Engineer: How does a small helical protein grip a surface where phenylalanines sit among arginines, with acids close by? Greasy side chains suit the rings, but the charges want partners. The target is a phosphotyrosine protein phosphatase I domain-containing protein, perhaps one domain of it.
Target sequence: MLPYRSILFVCDANTCRSPMAEAMLKKMLAGFEEKAKEVKVCSAGIGSQARDNSAITFDVRFLLKADGIDVEDLRSKDLKRHKELLEEADLVLTMSQEQKRRVHLLPEADGKGIFTLKEFVGEAGDIADPFGRGDAAYIQCRDEIKMCLEKLIPRLLPNTSQ
Starting binder, a 91-residue minibinder: MKKKKNEEALKELNKEIDKIIKALEKGDEIEVQIALNELYEVLEKKFSSKTAAKVVFKYAKRIERNVKNPKIVKKIVKKLRKYIKFLKEEE

The two are predicted to dock like this:
Amino acid sequence: MLPYRSILFVCDANTCRSPMAEAMLKKMLAGFEEKAKEVKVCSAGIGSQARDNSAITFDVRFLLKADGIDVEDLRSKDLKRHKELLEEADLVLTMSQEQKRRVHLLPEADGKGIFTLKEFVGEAGDIADPFGRGDAAYIQCRDEIKMCLEKLIPRLLPNTSQ
Amino acid sequence: MKKKKNEEALKELNKEIDKIIKALEKGDEIEVQIALNELYEVLEKKFSSKTAAKVVFKYAKRIERNVKNPKIVKKIVKKLRKYIKFLKEEE
């Protein structure tokens, strides 16, 4: 039995950090055997201006395409309107401590394992919003998420050979 | 005829630019981000001129980089709107 079968990544708008984490983890899991296909991965936004069906940030689509990951059809979801994502999740991983606090305000969060991605994998700090900080900030964000996801994989698939 | 497709794309670009200005007036950077994402999508999917799309894209990136300074963004938007008007007349 896998320790986690449904993972929900959360950021503010669900247009940059959390969809990047979702898409990258799905790609990493696809490189494993049939058990990894049982892990459901979703993302949503918890920010006050989060909304459904917004386009993913251009820089994110560009960087992921360079890594062979196509997210053309991925659209944002507002967690406050899709609380079933939270109910179904076995593990909730936010990009920041503030997002973690906001998720805890939802009744559906009661009793759930909710962490920042970084704290779950033993790293300090938050994954900062790259918006408005230039192209290097998006690359740094992608690299930081990748490092965290590499540490996450053994927690999801604890006795899997590769 | 490509003229009709460009007119609709230019109209959509102006709509997203209007949203950017409204969002800046409210200090709402998330709304600016959302409108920029839609603007980039119009450039990628609905705009036939690669040269014009590249110019508009550069203006959009300048808006993003200056998002914390509404006075600078308003100057960039003014130049961008003049360029869009030029594109409509060049048709």

Analyst: Whether a swap strengthens, weakens or preserves binding is judged here by computation, not by experiment, and the structures are computed too. In the starting model, binder helices 2 and 3 cover the target. Binder Y40, E44 and F57 pack on target F58, and binder Q33 and L36 on target F131. Around them, binder E31 pairs with target R51, E41 with R75, E44 with R61, and K61 with D59 and D135. Binder N37 and E38 hydrogen-bond to the backbone of target A55.

Engineer: Start with binder helix 2. What does E44F do?

Analyst: It comes out level with the starting design in the prediction, and that design stays the running best. E44 packs on target F58 and pairs with R61. F44 keeps the packing but loses the charge pair, which binder E41 takes up in place of its own with R75. Ring-on-ring contact with F58 may offset the lost charge.

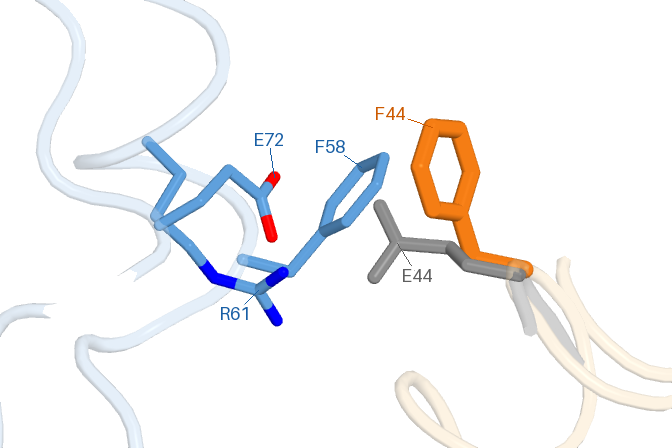
Close-up of E44F, with the old side chain in gray, the new one in orange and target residues F58, R61 and E72 in blue. Only one of the repeated predictions is pictured each time, with dashes for its possible hydrogen bonds; the description keeps to bonds found in a majority of the models.

Engineer: Next, Q33W, also on helix 2.

Analyst: A large predicted loss, so the running best is unchanged. Q33 packs on target F131, whereas the model can't place W33 with confidence. The much larger indole may not fit where glutamine does.

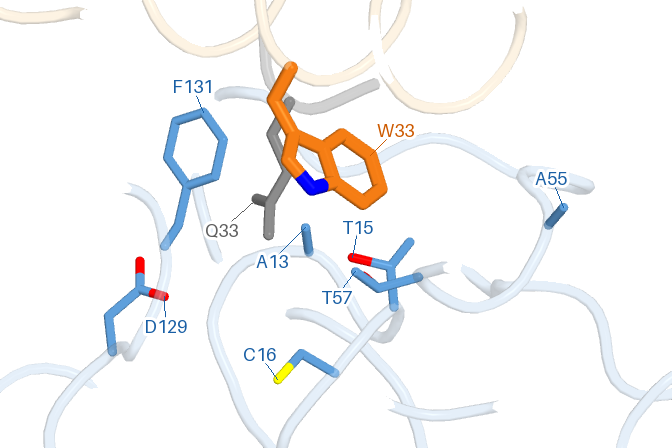
Close-up of Q33W, with target residues including T15, T57, D129 and F131.

Engineer: Back to position 44, with E44M?

Analyst: This mutant is inferior by the score, and the starting design stays in place. M44 still packs on target F58 and gives up the pair with R61, which binder E41 again takes over. Those are the same contact changes as for F44, so contacts don't explain why the two score differently. Methionine does lack an aromatic ring to set against F58.

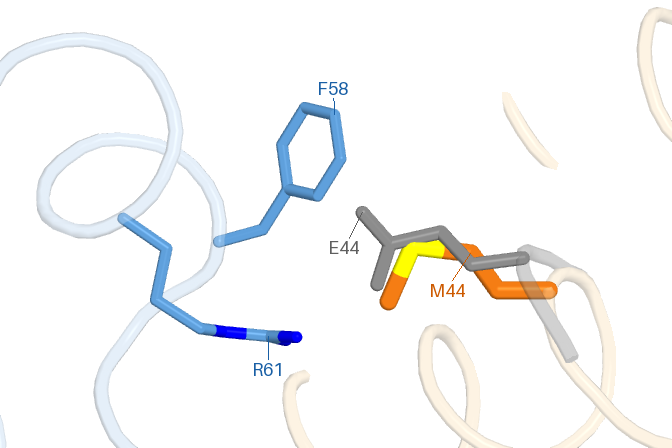
Close-up of E44M, with target residues F58 and R61.

Engineer: Now two swaps together, E29R+Q33V, both on helix 2.

Analyst: The pair comes out behind in the prediction and isn't carried forward. E29 has only slight contact with target F131, while Q33 packs on it. Neither R29 nor V33 gets a confident placement. Valine is smaller and its side chain can't hydrogen-bond, which may leave F131 less well covered, but the two swaps can't be judged separately.

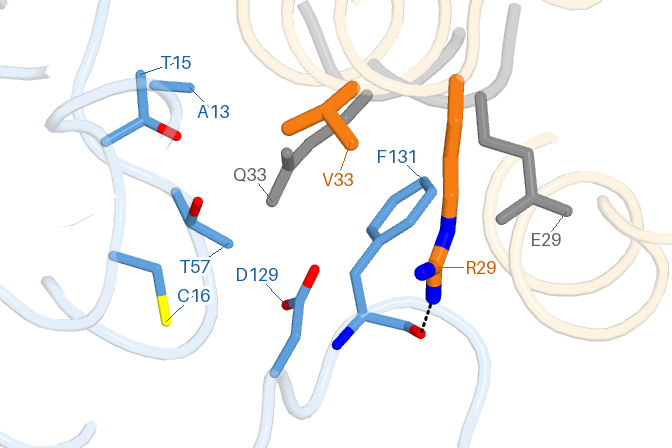
Close-up of E29R+Q33V, with target residues including T15, T57, D129 and F131.

Engineer: What about I34Y, one residue along?

Analyst: That is a predicted gain, and I34Y becomes the running best. I34 packs only on target R51. Y34 packs on A13, R51 and S54, and its side chain hydrogen-bonds to the backbone of Q49 and R51. Elsewhere, binder E44 no longer packs on F58, and binder R65 loses its salt bridge with D135. Tyrosine probably helps by adding both reach and a polar hydroxyl.

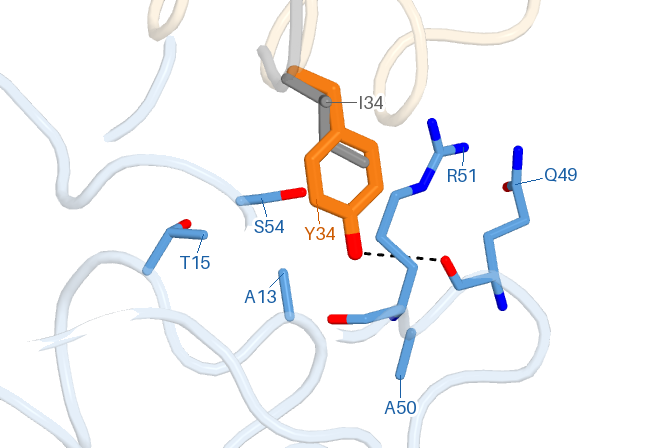
Close-up of I34Y, with target residues including A13, Q49, R51 and S54.

Engineer: On helix 3, take E64L, on top of I34Y.

Analyst: By the score it is far inferior, and I34Y remains the running best. E64 hydrogen-bonds to target Y138 and packs on it and F131, though it sits near the like charge of D59. L64 escapes that repulsion and packs on F58 and F131, but it loses Y138, and binder L36 and V67 lose F131. Leucine has nothing polar to offer D59 or Y138, a likely part of the cost.

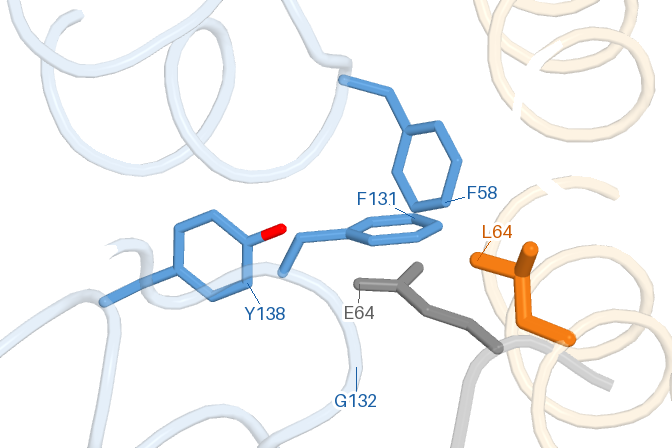
Close-up of E64L, with target residues F58, F131, G132 and Y138.

Engineer: Then E41A+E64Q, one swap on each helix?

Analyst: The double mutant is far superior by the score, and the running best now carries I34Y, E41A and E64Q. A41 gives up the salt bridge with target R75 and has only slight contact with A55 and R61. Q64 loses F131 and Y138, but packs on F58 and hydrogen-bonds to D59. Binder L36 now packs on F58 too, and N37 hydrogen-bonds to the F58 backbone. A neutral amide beside D59 should remove a repulsion, but the gain belongs to the pair, since neither swap is tested alone.

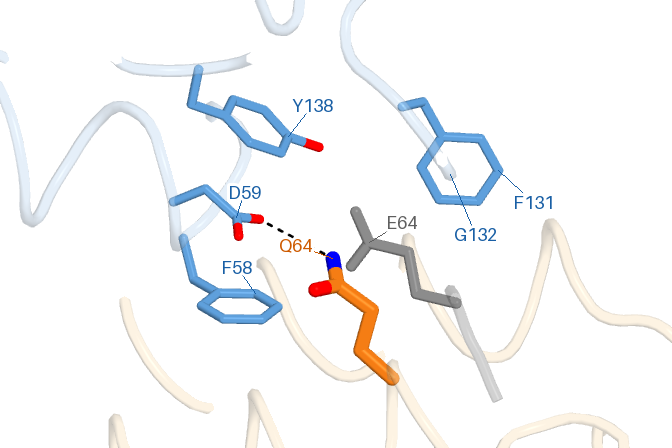
Close-up of E64Q from the double mutant, with target residues including F58, D59, F131 and Y138.

Engineer: F57 is on helix 3 as well. Does F57W change anything?

Analyst: It comes out behind in the prediction, so the running best keeps F57. Both side chains pack on target F58 and F62, but with W57 in place, binder Y40 loses its contact with F62. The bigger ring may crowd its neighbor.

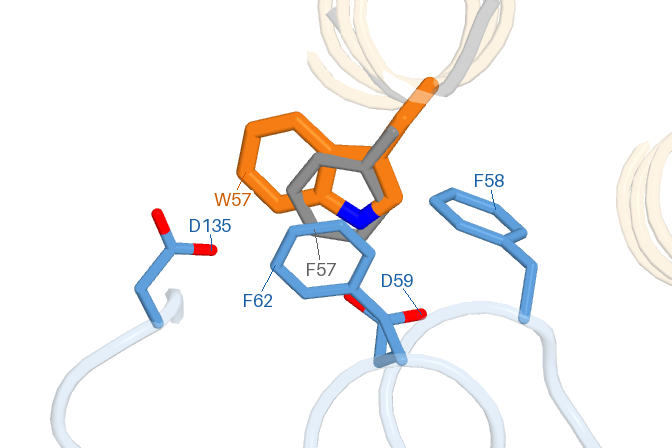
Close-up of F57W, with target residues F58, D59, F62 and D135.

Engineer: And A41F, filling the position that now holds alanine?

Analyst: There is a predicted loss, and A41 stays. F41 makes more contact than alanine, packing on target A55, R61 and R75, while binder E44 loses its salt bridge with R61. Added contact clearly isn't enough here; a large greasy ring among arginines may be a poor match.

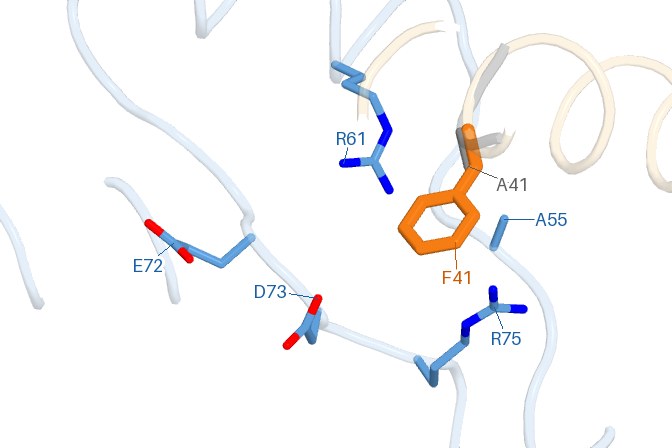
Close-up of A41F, with target residues A55, R61, E72, D73 and R75.

Engineer: Try A60L on helix 3.

Analyst: The prediction shows no real change, so the running best stands. A60 packs on target F58, and so does L60. The extra bulk reaches no new partner, which fits the flat result.

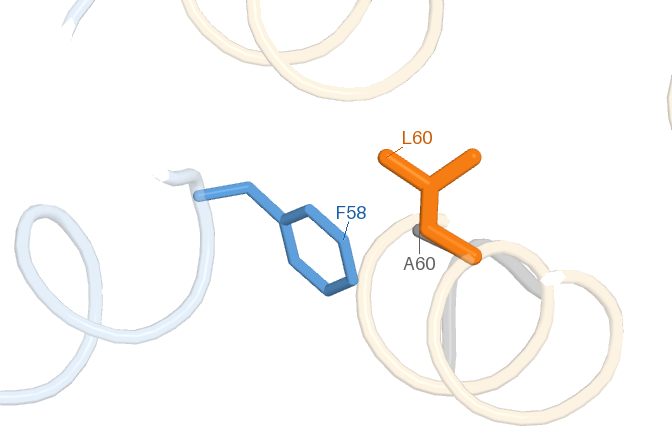
Close-up of A60L, with target residue F58.

Engineer: Now L36M+Y40F, two swaps on helix 2.

Analyst: The pair brings a large predicted loss and is dropped. L36 packs on target F58, but M36 has no lasting target contact. Y40 packs on F58, R61 and F62, while F40 keeps only F58. Binder N37 also loses its hydrogen bond to the F58 backbone, though Y34 gains one to the backbone of A13. Phenylalanine lacks tyrosine's hydroxyl, which may matter near R61, but the pair alone can't say which swap costs more.

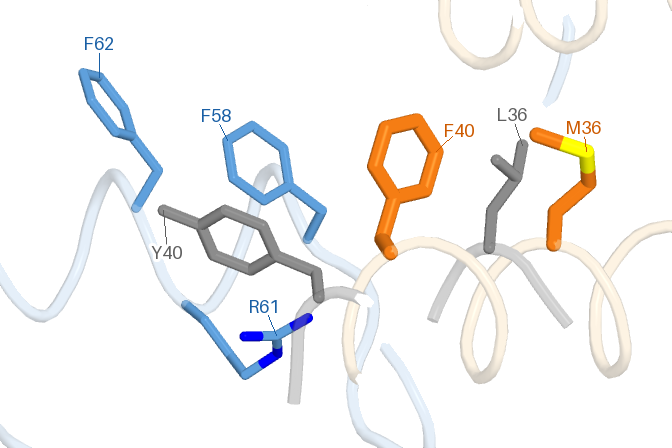
Close-up of L36M+Y40F, with target residues F58, R61 and F62.

Engineer: A53H is next, on helix 3.

Analyst: This mutant ties with the running best in the prediction, and the running best is kept. A53 has no lasting contact with the target, while H53 hydrogen-bonds to target K65. One added polar contact seems to count for little here.

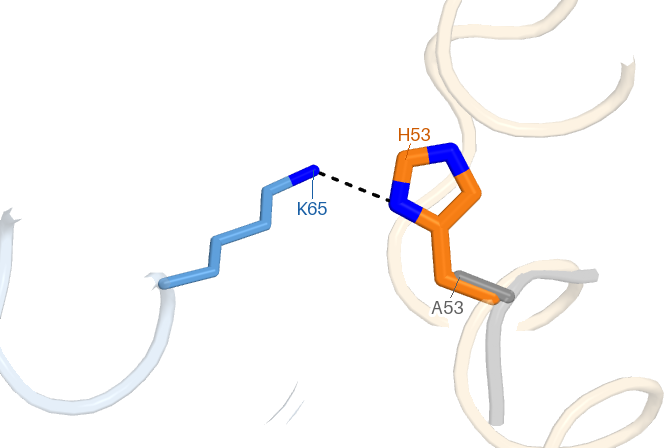
Close-up of A53H, with target residue K65.

Engineer: What does L36M do by itself?

Analyst: It matches the running best in the prediction, so L36 stays. Both side chains pack on target F58, as might be expected of two greasy residues of similar size. Binder E44 does move near the like charge of D70. The earlier double mutant's loss therefore points to Y40F, or to the two swaps acting together.

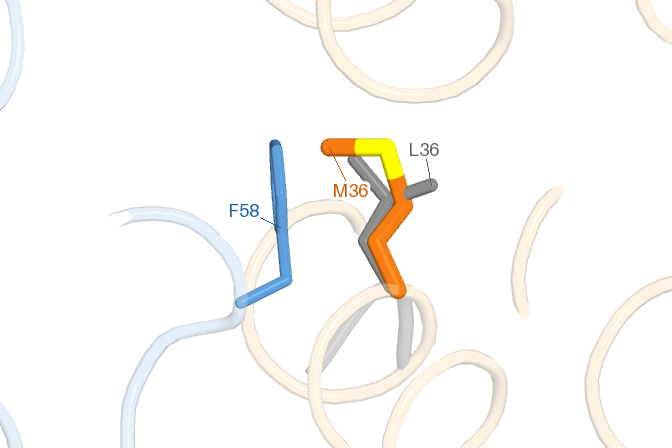
Close-up of L36M, with target residue F58.

Engineer: And K54R on helix 3?

Analyst: No predicted difference, and the running best is unchanged. Neither K54 nor R54 has a lasting contact with the target, and both are positively charged, so a flat result is unsurprising.

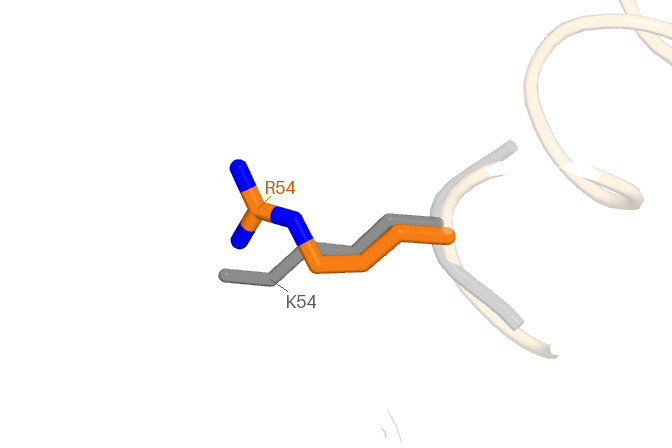
Close-up of K54R, where no target residue is close enough to be drawn.

Engineer: Position 44 once more, with E44Q.

Analyst: It scores about even with the running best, which keeps E44. In this background E44 packs on target R61 and forms salt bridges with R61 and K65. Q44 keeps the packing but, being neutral, loses both salt bridges. Its remaining contact with R61 may be enough.

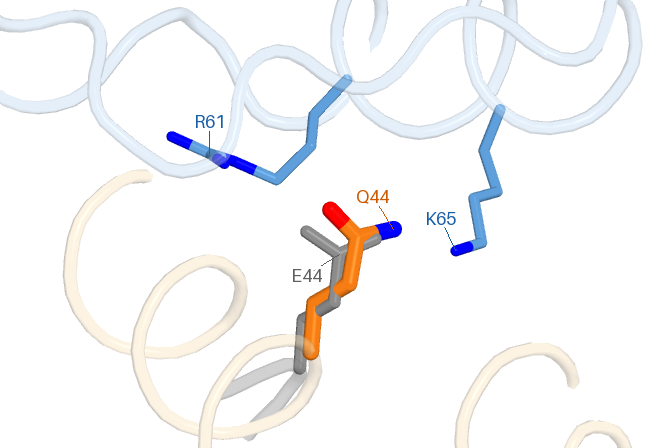
Close-up of E44Q, with target residues R61 and K65.

Engineer: So which design finishes as the overall best?

Analyst: The one carrying I34Y, E41A and E64Q, a large predicted gain over the start, with a confidently modelled interface.
Final binder sequence: MKKKKNEEALKELNKEIDKIIKALEKGDEIEVQYALNELYAVLEKKFSSKTAAKVVFKYAKRIQRNVKNPKIVKKIVKKLRKYIKFLKEEE

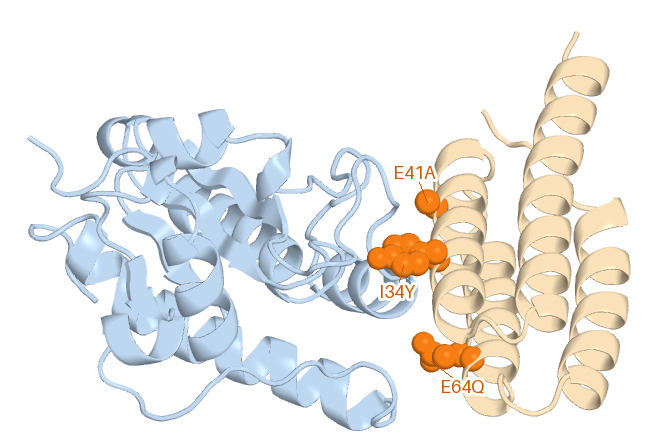
The whole final complex, with the target in pale blue, the binder in pale orange and the side chains that differ from the start as orange spheres.

Engineer: What does this target want from a binder?

Analyst: The predictions favor a ring-rich center around target F58 and F62. Binder F57 and Y40 serve it: tryptophan at 57 scores worse, and Y40F does badly alongside L36M. Position 36 also faces F58 and takes leucine or methionine equally well.

At 34, tyrosine beats isoleucine against R51 and S54, although its backbone hydrogen bonds don't appear in the final model. At 33, keep glutamine on F131: tryptophan fares far worse, and valine falls behind when it comes with E29R.

Beside D59, position 64 favors a polar, uncharged glutamine and disfavors leucine, though glutamine's benefit is known only together with E41A. At 41, alanine is preferred to phenylalanine. Position 44 accepts glutamate, glutamine or, in the starting design, phenylalanine, but methionine falls behind there.

Binder E31, N37, E38, K61 and R65 also supply charge pairs or hydrogen bonds in the final model, but none is varied, so their importance is inferred from contacts alone. The things to avoid are oversized rings where the fit is already close, and greasy side chains where the target offers charge.